# Side-chain chemistry at a nanobody interface with a NUDIX hydrolase

The site considered here, on a NUDIX family hydrolase from Butyrivibrio crossotus, poses a problem of mixed chemistry. Along a strand and the neighbouring helices, acidic side chains lie among aliphatic and aromatic ones, so a binder must cover nonpolar surface without stranding charges or backbone groups away from water. Every structure and outcome below is computed, not measured, and rests on how a predictive model rates the interface.

Target sequence: MQIEIEIDNYISFDTFKERKAARAIIKDGDRFLLVRGPEGDFKFPGGGQENGENLSKTLCREVMEETGYEIAGGTIRDFGTVKELRKKTGTVVMLSHYFTCCVTGKSEVHNGDYVPVWLTLKEAFAINSGIKDYEKFPWVLRENYVMEYLLHNRHV

Starting nanobody: EVQLVESGGGLVQPGGSLTLSCAASGFIPSIVSKAWYRQAPGKKRELVAGILFLGTIDYMDSVKGRFTISRDNAKNSVYLQMNSLRAEDTAVYYCATPRNRITGGLGESKFDLWGQGTLVTVSS

Structure prediction before any mutation:
């Protein structure tokens, strides 16, 4: 899966800064581990790479921070990428790497802005599809693309 | 490989109506823009109508109020209802989508998957 998202009729930049993120696709039966934001939106657990991290370390840290789950060793597999181009930020391009993985254990640690939930992608996609202000909530477009891709590519 | 196939073209009298259909042979995400273009003999291909990635609909000025674009995501299909047809609507009509790109624009360069086209002839 590779896709480019251009929200603001973005033409080109003379200069830009690329930022990387790692995001987790974790399923148990027909349910996926998602996080609910304060706007009622759903996303895959994940976030930006920090200094000194490879993407696997970013993935494990973000999943633990946002959900309290530990990723099971040796289960991380490349799924795809989403490249986001945003005019408003000027020089920032976000490259999100999606991985399939499994979890083993959970602690009761929550990020204050996010609530972990096991939910079907059909339910999450339907709720997110009600959010139309993609300039204010640009990640909803990214997450909805990935959710719809998974719903129609069942062997993945 | 995904293919787009247009149908519903034909010969019609001025003031008549046609419904064009575009079927995709595979998955096209609901948030991806979809458009109808047309090309009249000796003219450049031009945008007729489009559904932007958020579902916002845009029409060329000359077809506003006469043409309606719609989609059925369950059937993987896009439609163009054409009413009050005029001689200047005579063209080959193409459906198009940006398969691997989500964009806020409907410019021709944004579309990398095109159908074969269906001919619409409006004459008395």
């Amino acid at each position: 899966m590779q896709i480019e998202i251009e929200i603001d009729n973005y033409i080109s930049f003379d200069t830009f800064k690329e930022r990387k993120a790692a995001r987790a696709i974790i399923k148990d039966g027909d349910r996926f581990l998602l996080v609910r934001g304060p706007e009622g939106d759903f996303k895959f657990p994940g976030g930006g790479q920090e200094n000194g991290e490879n993407l696997s370390k970013t993935l494990c840290r973000e999943v633990m921070e946002e959900t309290g789950y530990e990723i099971a060793g040796g289960t991380i597999r490349d799924f795809g990428t989403v490249k986001e181009l945003r005019k408003k930020t000027g020089t920032v391009v976000m490259l999100s790497h999606y991985f399939t993985c499994c979890v083993t254990g959970k602690s009761e640690v929550h990020n204050g802005d996010y609530v972990p939930v096991w939910l079907t992608l059909k339910e999450a996609f339907a709720i997110n599809s009600g959010i139309k202000d993609y300039e204010k909530f640009p990640w909803v477009l990214r997450e909805n693309y990935v959710m719809e891709y998974l719903l129609h590519n069942r062997h993945v | 490989e995904v293919q787009l196939v247009e149908s519903g073209g034909g010969l019609v009298q001025p003031g008549g109506s046609l419904t064009l259909s575009c079927a995709a042979s595979g998955f096209i995400p609901s948030i991806v823009s979809k458009a109808w273009y047309r090309q009249a003999p000796g003219k450049k291909r031009e945008l007729v109508a489009g559904i932007l990635f958020l579902g916002t609909i845009d029409y060329m000025d000359s077809v506003k109020g006469r043409f309606t674009i719609s989609r059925d995501n369950a059937k993987n299909s896009v439609y163009l209802q054409m009413n009050s047809l005029r001689a200047e609507d005579t063209a080959v009509y193409y459906c198009a989508t940006p398969r691997n790109r989500i964009t806020g624009g409907l410019g021709e360069s944004k579309f990398d998957l095109w159908g074969q086209g269906t001919l619409v002839t409006v004459s008395s």

Numbering runs sequentially along each chain and follows no antibody scheme. All mutations are in the nanobody, and each mutant is built from, and compared with, the baseline, the best design up to that point.

## Phe53 to Tyr

Phe53 in CDR2 rests against the target's helical Leu141. With tyrosine here the design ranks better and becomes the baseline. The ring still meets Leu141, and the contacts do not reveal what the hydroxyl adds.

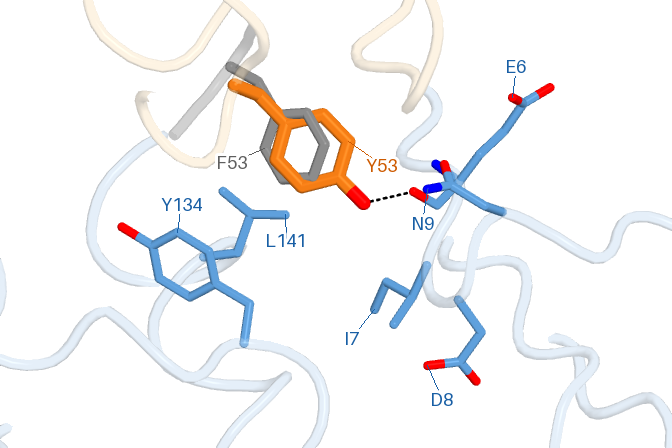
Phe53 to Tyr near target Tyr134 and Leu141, with the old side chain gray, the new one orange and target residues blue. Dashes in these pictures mark polar contacts in a single prediction; a bond that most other predictions lack is treated as absent in the text.

## Ser30 to Asn, Arg101 to His and Ile102 to Leu

Ser30 in CDR1 hydrogen-bonds to target Glu148. In CDR3, Arg101 forms salt bridges with target Glu4 and Glu6, while Ile102 pairs with their backbones and packs against target Ile3, Ile5 and Tyr145. The mutant ranks far worse and is dropped. No reliable pose emerges; disturbing adjacent strand-binding residues may be responsible, but the three effects cannot be separated.

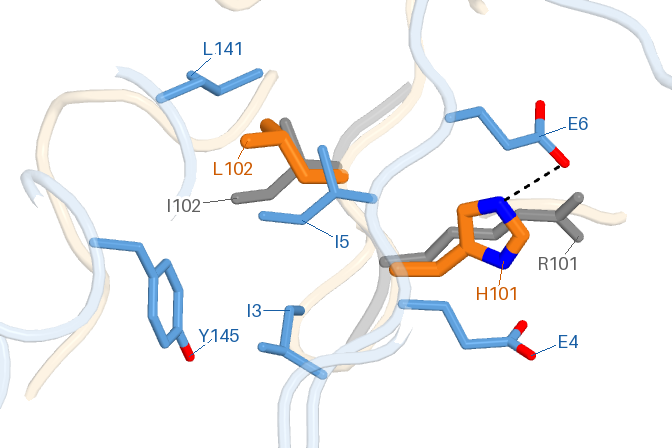
Arg101 to His and Ile102 to Leu beside target Ile3 through Glu6 and Tyr145.

## Arg101 to Asn

Here the arginine bridging target Glu4 and Glu6 is replaced alone. The modelled interaction gets weaker, so Arg101 stays. The mutant's placement is uncertain, but short, neutral asparagine probably supplies neither the charge pairing nor the packing of arginine.

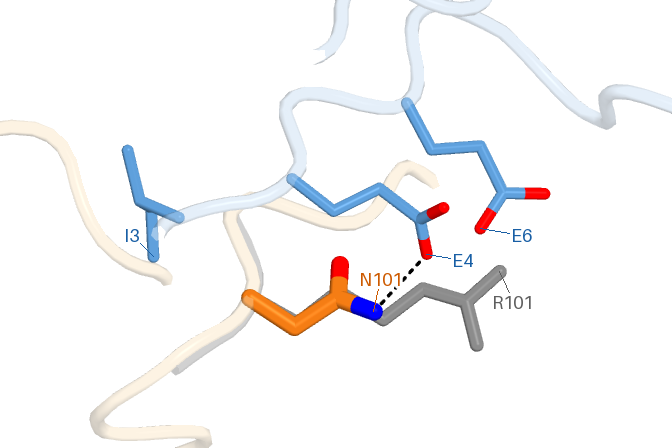
Arg101 to Asn beside target Ile3, Glu4 and Glu6.

## Phe27 to Tyr

Phe27 in CDR1 lies across the target's helical Glu148, Tyr149 and His152. Tyrosine ranks about the same and is not adopted. It gains a hydrogen bond to Glu148 but leaves Tyr149, and binder Arg101 loses its salt bridge to target Glu6, so gains and losses may cancel.

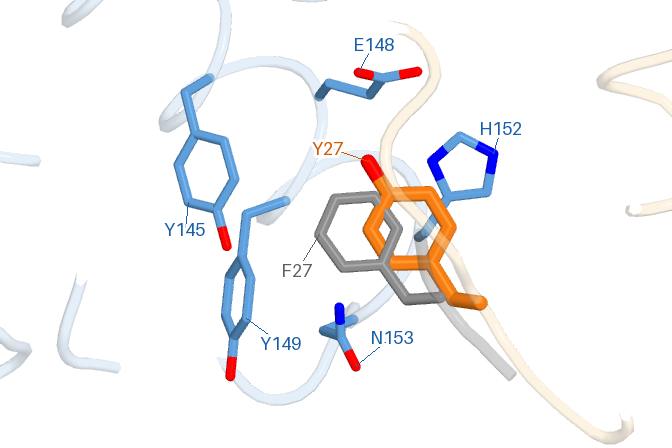
Phe27 to Tyr against target Glu148, Tyr149 and His152.

## Ser30 to Gln

Ser30 bonds to target Glu148 through both backbone and side chain. Glutamine leaves the ranking essentially unchanged, and serine remains. The backbone bond survives, while packing against target Phe125 and Glu148 may offset the loss of the hydroxyl bond and of the bridge from Arg101 to target Glu6.

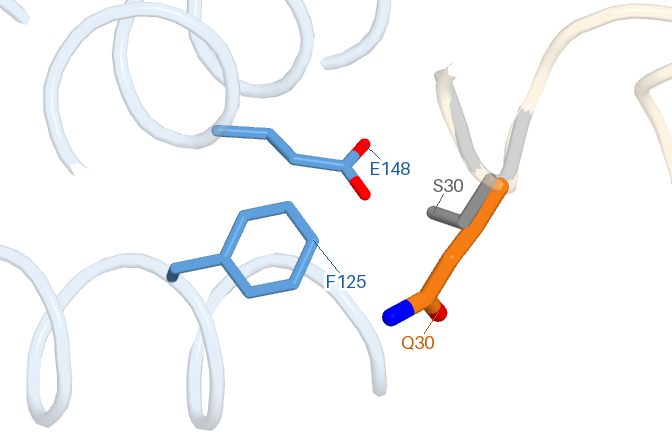
Ser30 to Gln near target Phe125 and Glu148.

## Ile102 to Glu

The side chain of Ile102 sits among target Ile3, Ile5 and Tyr145. Glutamate ranks worse and is set aside. Backbone pairing persists, but that packing disappears, as does the salt bridge from binder Lys110 to target Glu6. A carboxylate is probably ill suited to a nonpolar patch flanked by acids.

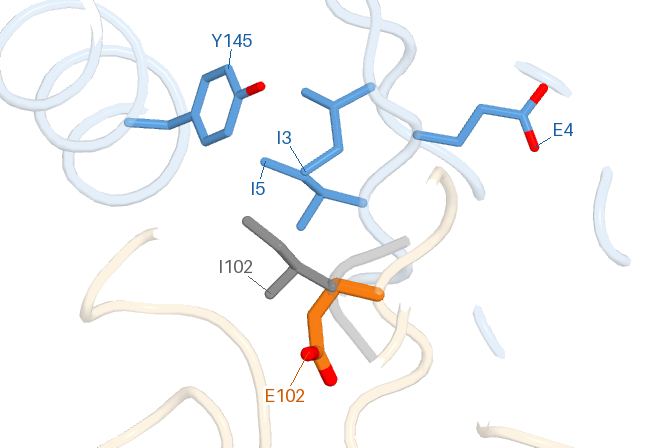
Ile102 to Glu among target Ile3, Ile5 and Tyr145.

## Ser30 to Lys, Ile102 to His and Gly104 to Leu

Ser30 bonds to target Glu148, Ile102 occupies the nonpolar patch, and Gly104 in CDR3 only grazes target Glu6. The modelled interaction becomes much weaker, leaving the baseline in place. The complex cannot be placed with confidence. Polar histidine in the patch is a plausible cause, though either other mutation could contribute.

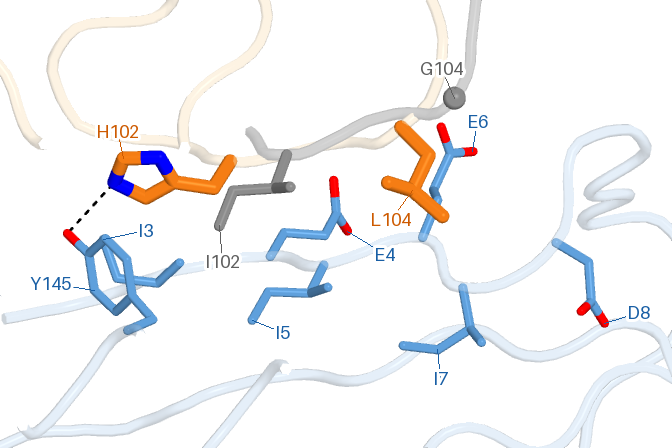
Ile102 to His and Gly104 to Leu along target Ile3 through Asp8.

## Phe27 to Leu and Ile102 to Trp

Phe27 covers the target helix around Tyr149, and Ile102 links the target strand to Tyr145. Changing both gives a far worse rank, and neither mutation is kept. With no dependable pose, the explanation is tentative: tryptophan may overfill the patch while leucine covers less of the helix.

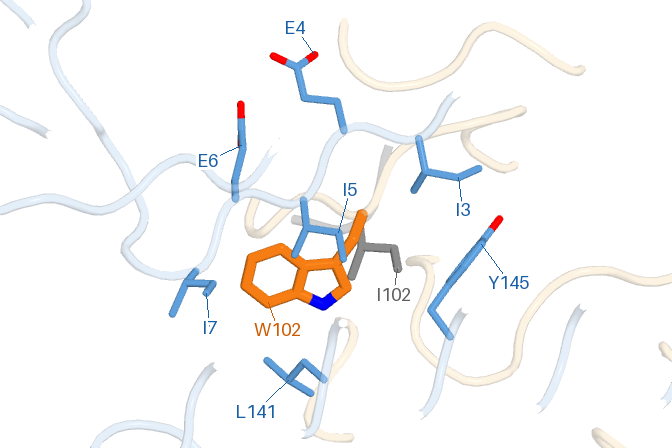
Ile102 to Trp near target Ile3, Ile5, Leu141 and Tyr145.

## Pro29 to Ala, Leu52 to Asn and Arg101 to Ile

Pro29 in CDR1 touches target Tyr145, Leu52 in CDR2 has no persistent target contact, and Arg101 bridges target Glu4 and Glu6. This combination ranks better, and all three mutations carry forward. Ala29 retains Tyr145, although binder Ile31 loses it, and Asn52 still has no steady partner. Ile101 packs against both glutamates, suggesting that nonpolar contact can replace charge pairing, but this mutant cannot assign the gain to one position.

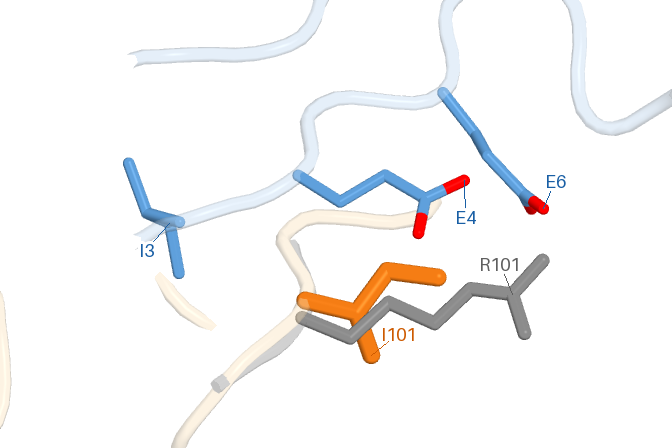
Arg101 to Ile against target Ile3, Glu4 and Glu6.

## Ile31 to Thr and Ile101 to Arg

Ile31 in CDR1 now contacts target Leu141, while Ile101 lies over target Glu4 and Glu6. The mutant ranks about level with the baseline, which is retained. Thr31 keeps the Leu141 contact, Arg101 bridges to Glu4, and binder Tyr53 gains contact with target Ile7. The mutations may each be neutral here, or may offset one another.

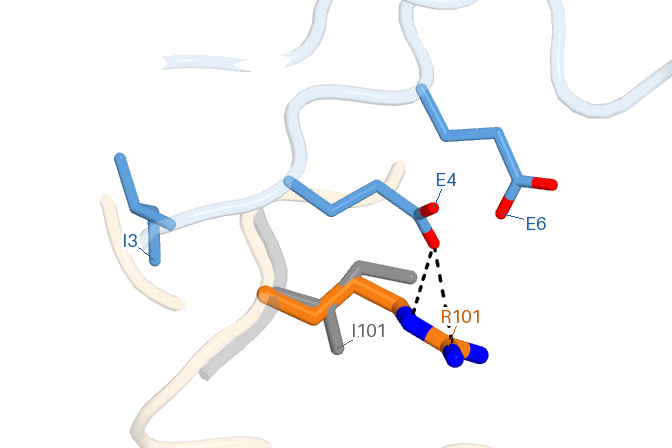
Ile101 to Arg beside target Ile3, Glu4 and Glu6.

## Asn100 to Pro

Asn100 in CDR3 shares a backbone hydrogen bond with target Glu4. Proline greatly weakens the modelled interaction and is rejected. No trustworthy pose results. Because proline lacks an amide hydrogen and restricts the backbone, it probably disrupts pairing with the strand.

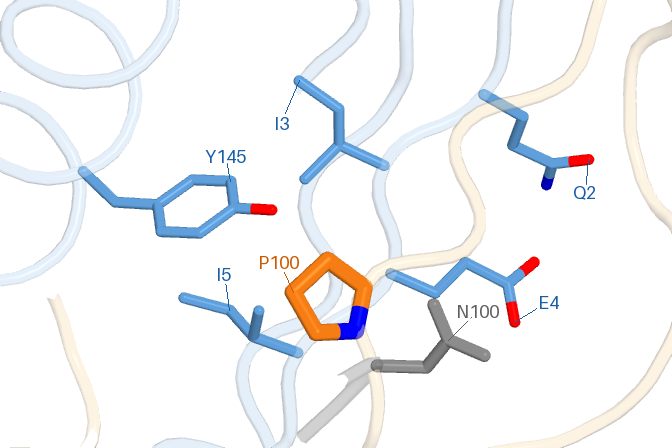
Asn100 to Pro alongside target Gln2 through Ile5.

## Val32 to Ser and Gly104 to Ser

Val32 in CDR1 makes no consistent target contact, and Gly104 just brushes target Glu6 and Asn9. The double mutant ranks far better and takes over as baseline. Ser104 hydrogen-bonds to Lys87 in a target loop, a plausible source of the gain. Ser32 has no steady target contact, but an indirect contribution cannot be excluded.

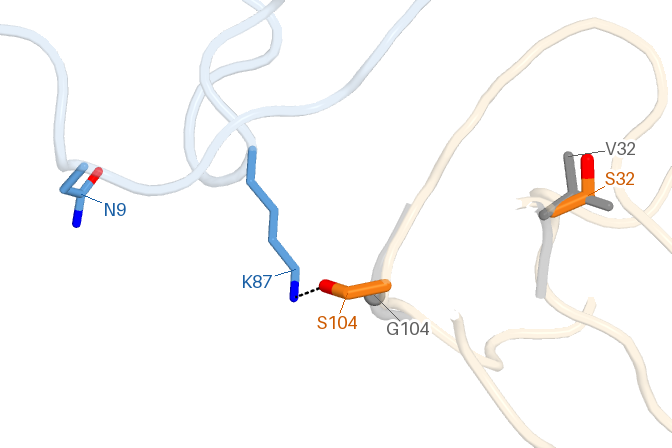
Val32 to Ser and Gly104 to Ser, with target Asn9 and Lys87.

## Phe27 to Ser, Ile31 to Thr and Lys110 to Phe

Phe27 spans target Tyr145, Glu148, Tyr149 and His152, Ile31 meets target Leu141, and Lys110 in CDR3 pairs with target Glu6. The rank falls sharply and the baseline stands. The pose is unresolved, but removing a broad aromatic contact together with a salt bridge seems likelier to matter than Thr31, which appeared earlier without net cost.

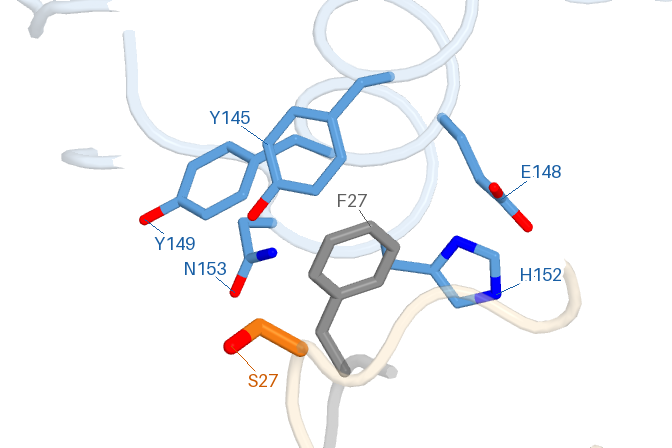
Phe27 to Ser, overlaid on the baseline pose, near target Tyr145, Glu148, Tyr149 and His152.

## Ala29 to His

Ala29 sits against target Tyr145. Histidine makes the modelled interaction far weaker, so alanine is kept. The imidazole hydrogen-bonds to Tyr145 and also reaches target Glu148 and Tyr149, yet binder Ile102 loses target Ile3. Its bulk may shift the nanobody, although the contacts alone hardly explain so large a loss.

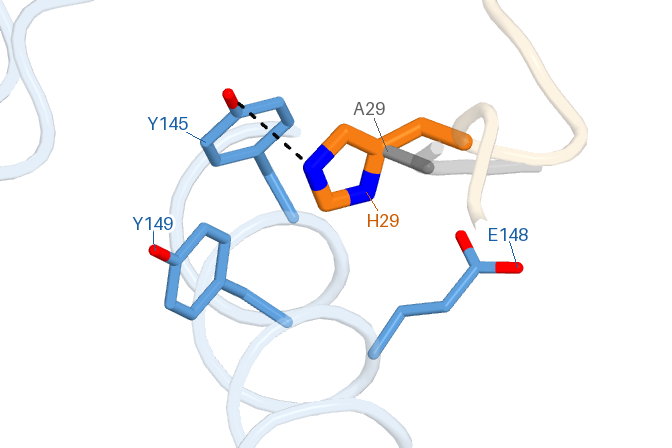
Ala29 to His against target Tyr145, Glu148 and Tyr149.

## Ile101 to Arg

Ile101, packed against target Glu4 and Glu6, now reverts without an accompanying mutation. The mutant ranks worse, and isoleucine stays. Arginine only skims target Ile3, Glu4 and Glu6, though binder Tyr53 gains a hydrogen bond to the Glu6 backbone. In this background, arginine apparently surrenders packing without recovering a salt bridge.

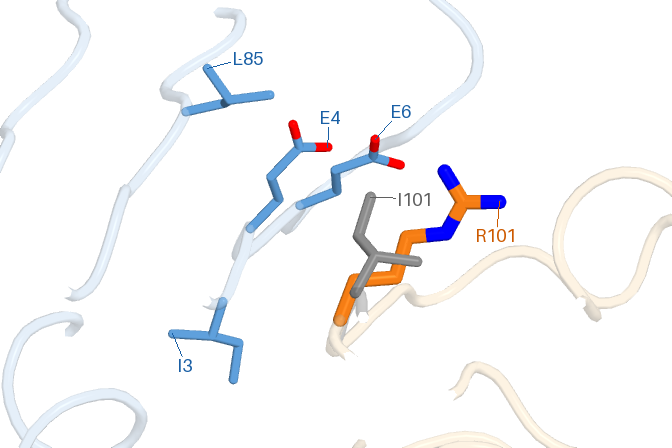
Ile101 to Arg near target Ile3, Glu4, Glu6 and Leu85.

## Ala29 to Asn and Asn100 to Lys

Ala29 contacts target Tyr145, and Asn100 pairs with the backbone of target Glu4. Together the mutations rank far worse and are discarded. Asn29 adds a hydrogen bond to target Glu148, and Lys100 forms salt bridges with target Glu4 and Glu6. However, binder Ile101 exchanges its packing on those glutamates for backbone pairing, and Tyr53 leaves target Leu141. This suggests a costly slip in strand register, which either mutation might cause.

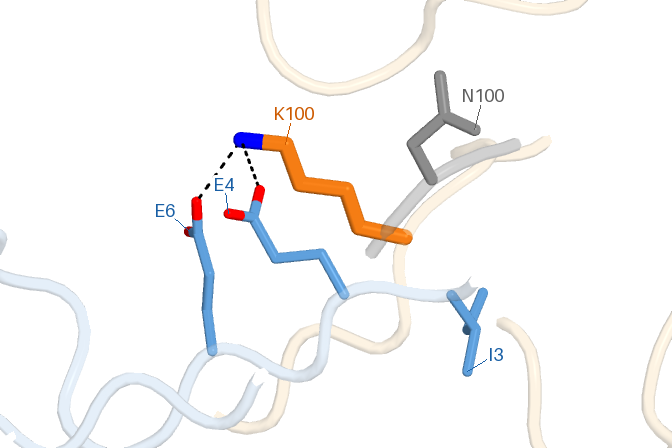
Asn100 to Lys near target Ile3, Glu4 and Glu6, with the baseline overlaid on the mutant pose.

## Tyr53 to Phe

Tyr53 packs against target Tyr134 and Leu141. Removing its hydroxyl weakens the modelled interaction, so tyrosine remains. Phenylalanine touches the same residues, leaving the preference for tyrosine consistent across two backgrounds but unexplained by the contacts.

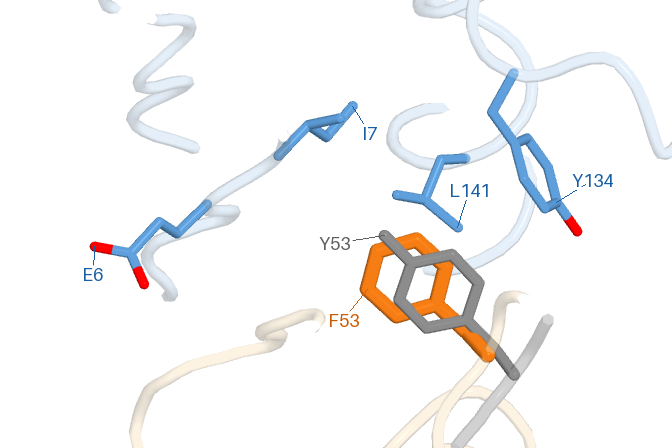
Tyr53 to Phe beside target Tyr134 and Leu141.

## Gly105 to Ser

Gly105 in CDR3 makes only glancing contact with target Lys87. Serine ranks better and joins the baseline. Its own contact remains marginal, but the backbone of binder Phe27 gains a hydrogen bond to target His152. The benefit may therefore be indirect, arising from how the loops settle.

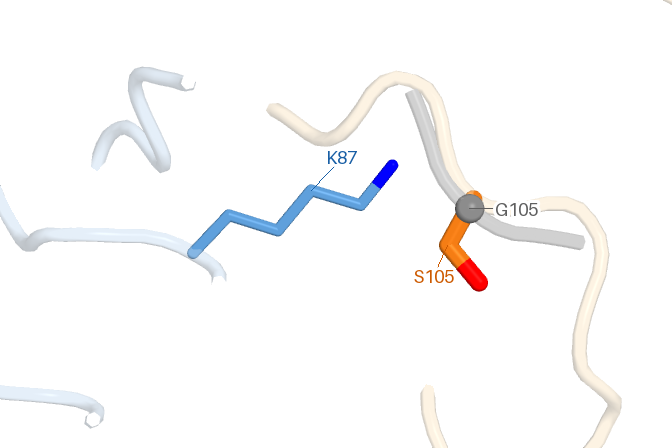
Gly105 to Ser near target Lys87.

## The resulting design and what the target favors

The best design ranks far better than the start and has a confidently predicted interface. It carries Pro29 to Ala, Val32 to Ser, Leu52 to Asn, Phe53 to Tyr, Arg101 to Ile, Gly104 to Ser and Gly105 to Ser.

Final nanobody: EVQLVESGGGLVQPGGSLTLSCAASGFIASISSKAWYRQAPGKKRELVAGINYLGTIDYMDSVKGRFTISRDNAKNSVYLQMNSLRAEDTAVYYCATPRNIITSSLGESKFDLWGQGTLVTVSS

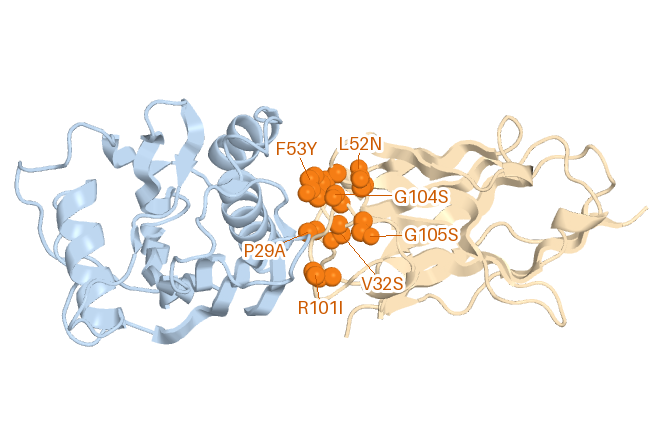
The final complex, with the target pale blue, the binder pale orange and side chains that differ from the start as orange spheres.

The predictions favor a CDR3 that pairs with the target strand through the backbones of Asn100 and Ile102, with the aliphatic side chain of Ile102 seated among target Ile3, Ile5 and Tyr145. Over the target's glutamates, isoleucine at 101 is preferred to arginine in the later background, while binder Thr103 and Lys110 provide polar partners for target Glu6. Small polar residues suit 104 and 105, near target Lys87, although Ser104 is tested only together with Ser32.

On the helical side, the predictions favor an aromatic ring at binder position 27, a compact residue at 29, a backbone hydrogen bond from 30 to target Glu148, and tyrosine at 53 against target Tyr134 and Leu141. They disfavor proline at 100, asparagine at 101, a negative charge at 102 and bulk such as histidine at 29. Extra hydrogen bonds and salt bridges appear to offer little when they displace the existing packing or strand alignment.